# Substitutions in a nanobody modelled against the arginine repressor

The target is the arginine repressor of Enterobacterales, possibly a single domain of it. The site comprises a largely hydrophobic helix face, adjoining strands and an N-terminal loop. All structures and binding changes are computed, reflecting how a structure prediction model rates each variant's interface.

Target: MPTTTSPLKNLVLDVDHNDAVVVIHTSPGAAQLIARLLDSLGKSQGILGTIAGDDTIFVTPVQRLYRSEAA

Starting nanobody: QVQLQESGGGLVQAGGSLKLSCTASGLTSSNYVLGWFRQIARKKREFVASISNRDGGTNYLDSVKGRFIISRDDAKNTLYLQMNSLKPEDTAVYYCAALEWDLSSPRPRIDLYWGQGTQVTVSS

Predicted starting complex, target first:
């Protein structure tokens, strides 16, 4: 399959979350790069920590509560 | 469009110094962090340094700690990397990176942007 994009473009494929955890899906091998930047934010930006595999990052906010309003 | 432009790379003798700059434009959010990565030939891109937007806290790759100093000018959206005591193993393409996010919207976003890179070559 031909590739028409730079390998240096945005490597985040999808972002999802629940009340406590944000899940980031990335291109293979990109998770560690992104996680290092997220770790530099620290608690002042609301990031408690991250755990990263090869293509997936779990981000734990310091306090992340949201309410989707049930219709 | 988010654009990152690095400058300041070049050829330097071992033990020398260089200062890299990265100018950012097009960021639409105050939720971002800037950092430096590098790619040594035929190796994966690796983290070099980052600086926290709010508290100024810094992180460094262990092998550059004490030799490299990251800093930023918020008014100019410019990130700097002062590289001292350069070694041949520091030879790489250096990339500025921006991670921008919005986690409070109905559709959370995290976006990673890269500059085009600037070559640093340290001769022995």
């Amino acid at each position: 399959m031909p590739t028409t994009t730079s390998p240096l473009k945005n490597l985040v494929l999808d972002v999802d979350h629940n009340d406590a955890v944000v899940v980031i899906h990335t291109s293979p091998g990109a998770a560690q790069l992104i996680a290092r930047l997220l770790d530099s934010l620290g608690k002042s930006q609301g990031i408690l920590g991250t755990i990263a595999g090869d293509d997936t990052i779990f981000v734990t906010p310091v306090q992340r509560l949201y309410r989707s309003e049930a219709a | 469009q988010v654009q990152l432009q690095e400058s300041g790379g070049g050829l330097v003798q071992a033990g020398g110094s260089l200062k890299l700059s990265c100018t950012a434009s097009g960021l639409t959010s105050s939720n971002y962090v800037l950092g430096w990565f590098r790619q040594i030939a035929r190796k994966k891109r690796e983290f070099v340094a980052s600086i926290s937007n709010r508290d100024g806290g810094t992180n460094y790759l262990d092998s550059v700690k004490g030799r490299f100093i990251i800093s930023r000018d918020d008014a100019k959206n410019t990130l700097y990397l002062q590289m001292n005591s350069l070694k041949p193993e520091d030879t790489a393409v250096y990339y500025c990176a921006a991670l921008e996010w919005d986690l409070s919207s109905p559709r959370p976003r995290i976006d990673l942007y890269w500059g085009q890179g600037t070559q640093v070559t340290v001769s022995s």

Numbering is sequential along each chain, not by an antibody scheme. Initially, the binder's framework and CDR3 cover the target helix around Leu33, Ile34 and Leu37, while CDR2 meets target Ser40 and Gln45. Each step makes substitutions in the incumbent, the best binder so far.

## 1. Positions 53 and 54

Histidine in place of Asn53, with threonine in place of Arg54, brings no predicted change from the incumbent, which stays. CDR2 residue 53 grazes target Gln45 either way. Arg54 rests against Gln45, whereas threonine only brushes target Ser44, suggesting that the arginine contact is dispensable.

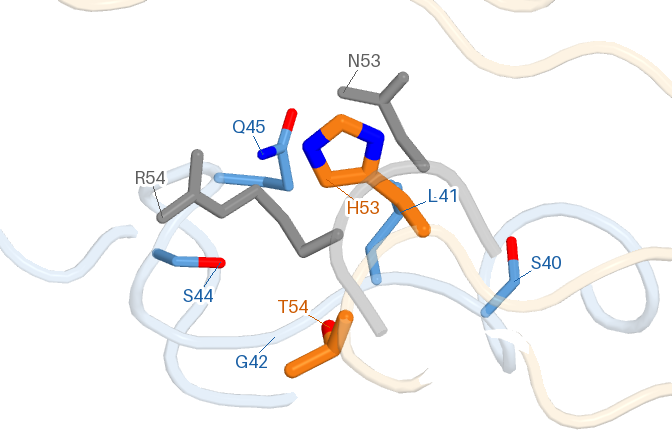
Threonine replacing Arg54 and histidine replacing Asn53 near target Ser44 and Gln45, with the old binder overlaid on the new pose (old side chains gray, new orange, target blue). These views use one predicted model apiece and draw its polar contacts as dashes; the discussion ignores those that don't recur across predictions.

## 2. Positions 30 and 112

With aspartate in place of Ser30 and phenylalanine in place of Leu112, binding should strengthen, and this variant becomes the incumbent. CDR1 residue 30 makes no lasting contact in either form. In CDR3, Phe112 keeps leucine's backbone hydrogen bond to target Asn10 and its contact with Ile34, adding a backbone bond to Leu11 and packing against Leu11 and Leu37. The larger ring plausibly fills the space between loop and helix. Binder Gln1, Leu4 and Tyr113 also gain loop contacts, although some contacts elsewhere lapse.

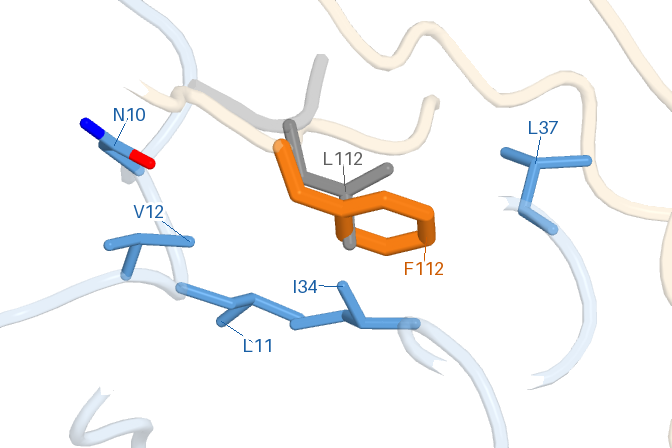
Phenylalanine replacing Leu112 beside target Asn10, Leu11, Ile34 and Leu37.

## 3. Positions 50 and 110

Introducing glycine in place of Ser50 and proline in place of Ile110 greatly loosens the predicted grip. No reliable pose emerges. Glycine lacks the hydroxyl that can bond to target Ser40, and proline may distort CDR3 where isoleucine lies against target Val15 and Ile24. Either could be responsible.

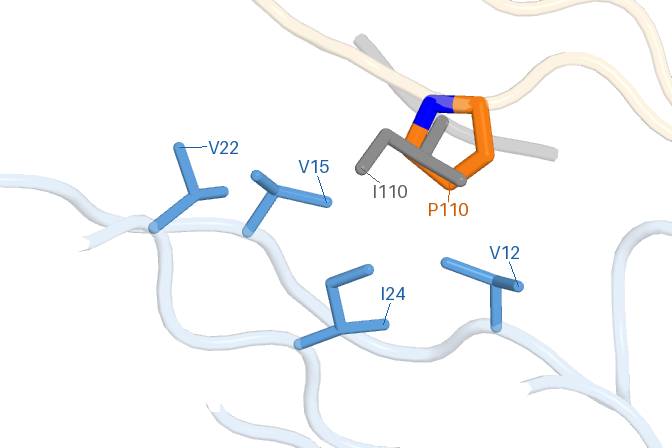
Proline replacing Ile110, with target Val15 and Ile24.

## 4. Positions 99 and 113

Asparagine in place of Leu99, with phenylalanine in place of Tyr113, gives a large predicted regression. The model cannot place this binder confidently. In the incumbent, Leu99 meets target Leu37 and Leu38, a poor setting for a polar amide. Tyr113 lies along target Leu8, Lys9 and Asn10, and the cost of removing its hydroxyl is unresolved.

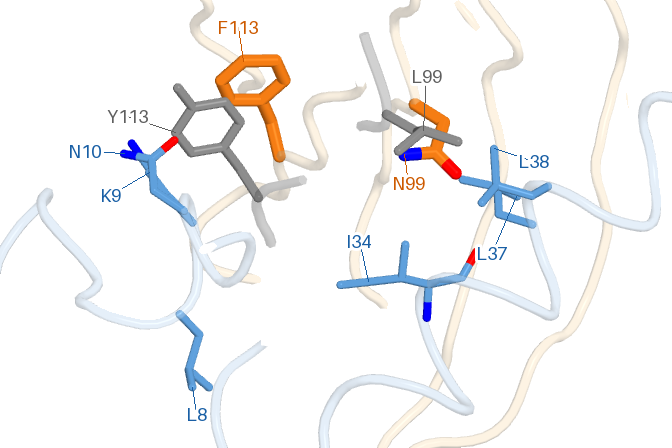
Asparagine replacing Leu99 and phenylalanine replacing Tyr113, with target Leu8, Asn10, Leu37 and Leu38.

## 5. Positions 52 and 99

When threonine is used in place of Ser52 and phenylalanine in place of Leu99, binding should weaken. Serine's hydrogen bond to target Gln45 gives way to simple packing. Phe99 retains target Leu37 and Leu38 and reaches Ile34, but binder Gln1 leaves target Pro7. The lost bond or crowding by the ring may outweigh the added contact.

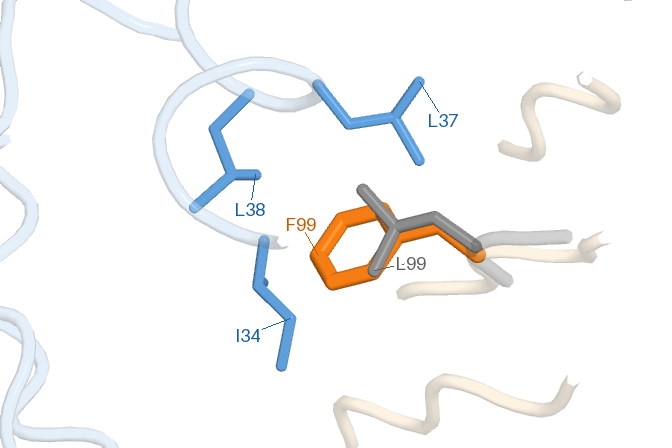
Phenylalanine replacing Leu99 beside target Ile34, Leu37 and Leu38.

## 6. Positions 55 and 111

Glutamate in place of Asp55 and leucine in place of Asp111 loosen the modelled grip. The aspartates hydrogen-bond to target Gln45 and Asn10, respectively. Glutamate, perhaps too long, finds no stable partner, and leucine, whose side chain cannot hydrogen-bond, only skims Asn10.

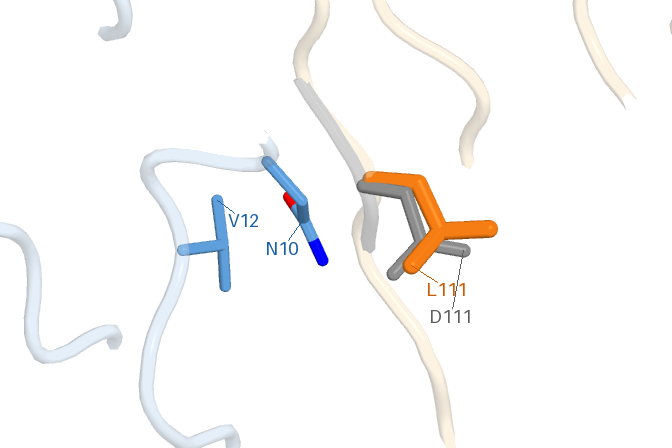
Leucine replacing Asp111 near target Asn10 and Val12.

## 7. Positions 59 and 99

Threonine in place of Asn59, with valine in place of Leu99, is a predicted regression. Both keep their predecessors' target partners: Ser40 for residue 59, Leu37 and Leu38 for residue 99. However, binder Phe112 loses its backbone bond to target Leu11, and binder Phe47 leaves target Leu37, hinting at altered seating.

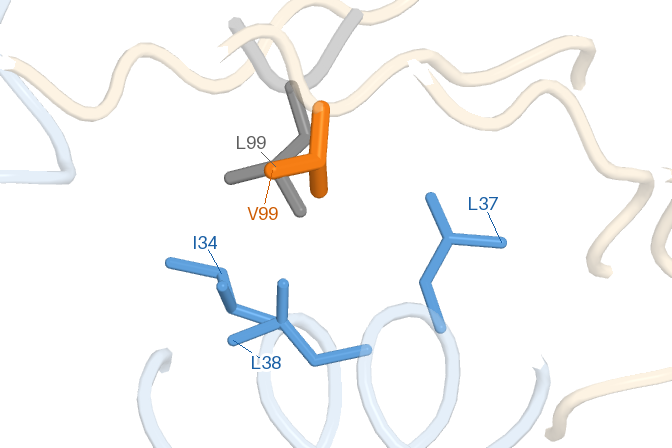
Valine replacing Leu99 beside target Ile34, Leu37 and Leu38.

## 8. Positions 50 and 105

With phenylalanine in place of Ser50 and threonine in place of Ser105, binding is expected to weaken. Residue 105 stays marginal beside target Tyr66. Phe50 trades the hydrogen bond to target Ser40 for packing against Ser40 and Leu37. Its bulk may displace neighbours: binder Val33 and Phe47 lose target Leu37, and binder Asp55 loses its bond to Gln45.

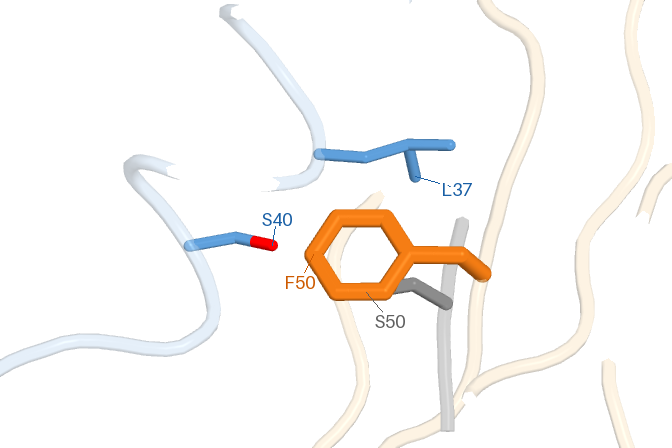
Phenylalanine replacing Ser50 beside target Leu37 and Ser40.

## 9. Positions 59 and 103

Adding serine in place of Asn59 and methionine in place of Leu103 improves the predicted grip, and both carry forward. Asparagine rests against target Ser40, whereas serine hydrogen-bonds to target Arg36. Residue 103 hardly reaches target Leu65 in either form, so the new bond is the likelier, though unproven, cause.

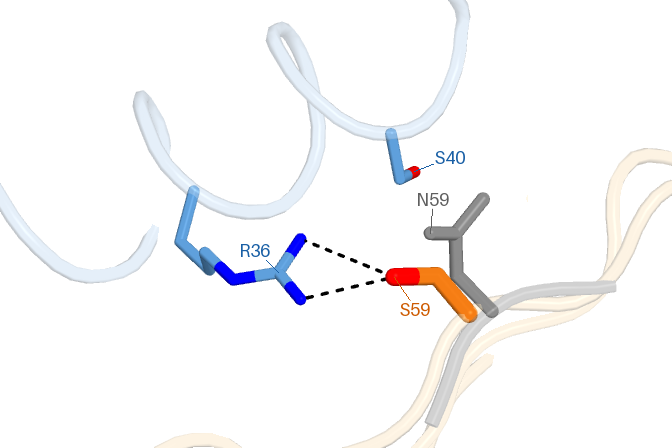
Serine replacing Asn59 near target Arg36 and Ser40.

## 10. Positions 99 and 112

Tyrosine in place of Leu99, with glutamine in place of Phe112, is a large predicted regression. No dependable pose is found. Both substitutions bring polar groups to positions facing target Leu37 and its hydrophobic neighbours, where burial is probably costly.

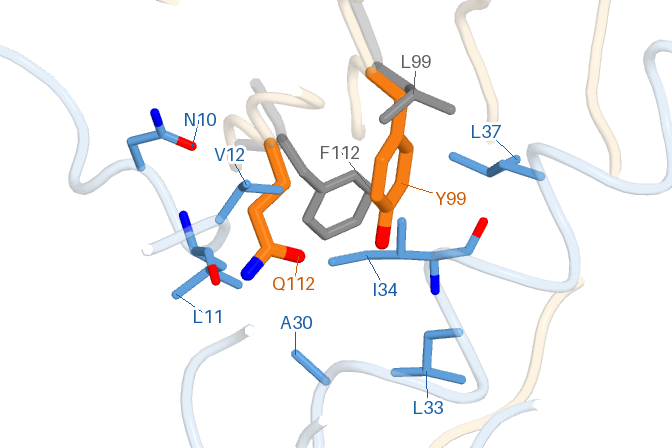
Glutamine replacing Phe112 and tyrosine replacing Leu99, overlaid on the earlier pose, with target Leu11, Ile34 and Leu37.

## 11. Positions 55 and 112

With asparagine in place of Asp55 and leucine in place of Phe112, binding should weaken sharply. The pose shifts, and residue 55 bonds to target Ser44 instead of Gln45. Leu112 keeps only target Ile34, losing the backbone bonds to Asn10 and Leu11. Binder Gln1, Leu4 and Tyr113 lose the loop contacts gained in step 2.

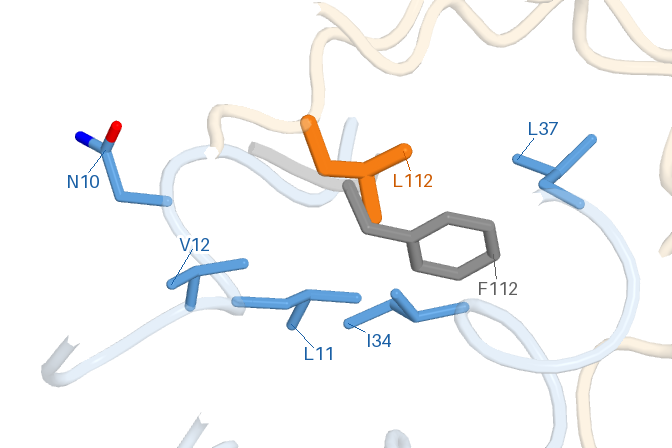
Leucine replacing Phe112 near target Asn10, Leu11, Ile34 and Leu37.

## 12. Positions 103 and 112

Asparagine in place of Met103 and valine in place of Phe112 greatly loosen the predicted grip. The binder's placement becomes uncertain. Met103 scarcely meets target Leu65, so the likelier problem is that valine is too small to span target Leu11, Ile34 and Leu37.

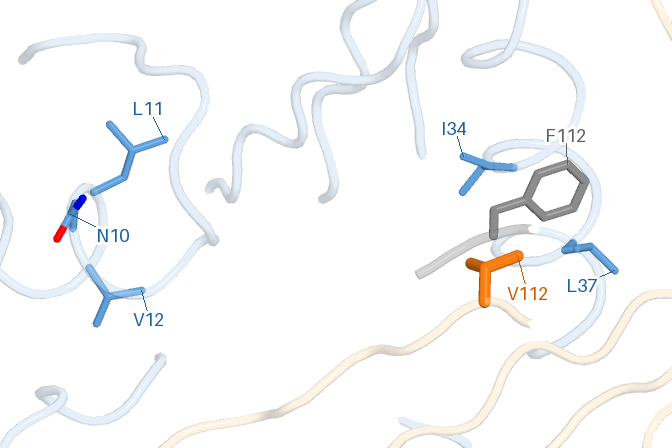
Valine replacing Phe112, with target Leu11, Ile34 and Leu37.

## 13. Positions 99 and 111

Isoleucine in place of Leu99, with glycine in place of Asp111, gives a large predicted regression. Isoleucine still meets target Leu37 and Leu38, but glycine forfeits the hydrogen bond and most contact with target Asn10. Added CDR3 flexibility or isoleucine's branching may contribute, since contacts alone hardly explain so large a drop.

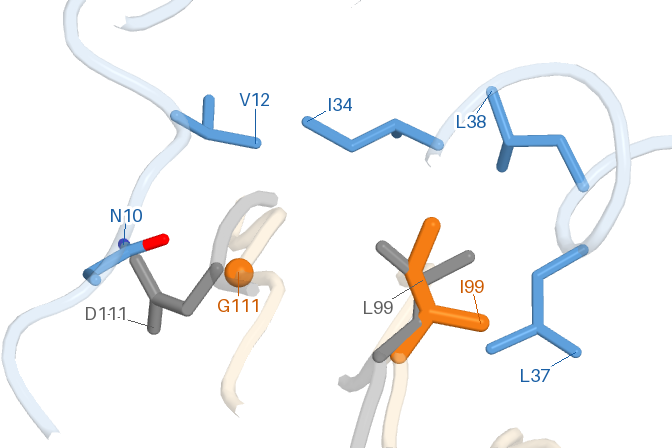
Isoleucine replacing Leu99 and glycine replacing Asp111 near target Asn10, Leu37 and Leu38.

## 14. Positions 103 and 112

When leucine is restored in place of both Met103 and Phe112, binding should weaken greatly. Leu103 packs more closely against target Leu65, but Leu112 again retains only target Ile34, and the same loop contacts vanish as in step 11. This recurrence with a different accompanying substitution implicates the missing ring.

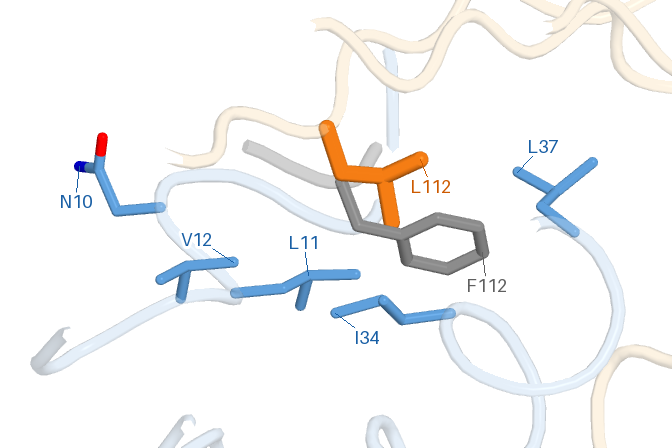
Leucine replacing Phe112 beside target Leu11, Ile34 and Leu37.

## 15. Positions 104 and 108

Introducing tyrosine in place of Ser104 and isoleucine in place of Pro108 improves the predicted grip, making this the incumbent. Tyr104 brushes target Tyr66, where serine has no lasting contact. Ile108 keeps target His17 and exchanges Val15 for Leu65, while binder Val33 leaves target Leu37. Wider hydrophobic coverage by CDR3 may help, but neither substitution is tested alone.

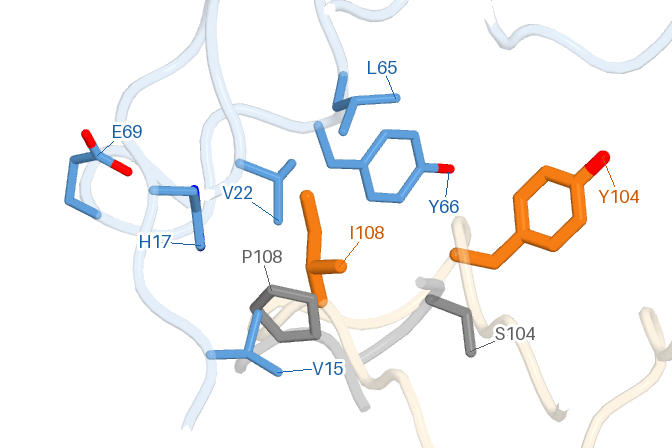
Tyrosine replacing Ser104 and isoleucine replacing Pro108 near target His17, Leu65 and Tyr66.

## 16. Positions 54 and 106

Isoleucine in place of Arg54, with arginine in place of Pro106, brings no predicted change, and the incumbent stays. Ile54 packs against target Gln45, which arginine only grazes. Arg106 forms a salt bridge with target Glu69, where proline has no stable partner. Such peripheral contacts may be too exposed to add much.

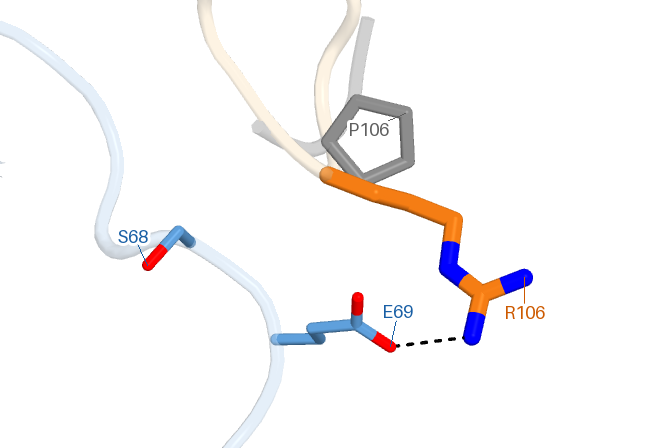
Arginine replacing Pro106 near target Ser68 and Glu69.

## What the predictions favor

The best design comes from step 15 and carries Asp30, Ser59, Met103, Tyr104, Ile108 and Phe112. Its predicted binding is far better than the starting nanobody's, with moderate confidence in the interface.

Final nanobody: QVQLQESGGGLVQAGGSLKLSCTASGLTSDNYVLGWFRQIARKKREFVASISNRDGGTSYLDSVKGRFIISRDDAKNTLYLQMNSLKPEDTAVYYCAALEWDMYSPRIRIDFYWGQGTQVTVSS

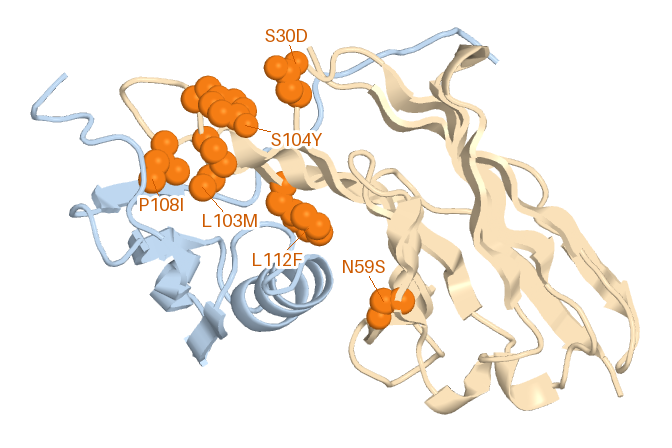
The final complex, with the target pale blue, the binder pale orange and side chains differing from the start as orange spheres.

Because substitutions come in pairs, preferences at single positions are inferred. The predictions favor a hydrophobic core, with binder Phe112 bridging target Leu11, Ile34 and Leu37, and binder Leu99 against target Leu37 and Leu38. Binder Phe37, Phe47 and Trp114 help cover the helix, Tyr113 lines the loop, and isoleucines at 108 and 110 meet the strands.

Around this core, the predictions favor short polar side chains: binder Ser50 for target Ser40, Ser52 and Asp55 for Gln45, Ser59 for Arg36, and Asp111 for Asn10. They argue against smaller or polar residues at 112, any tested replacement of Leu99, proline at 110, and sacrificing these hydrogen bonds for bulk or flexibility.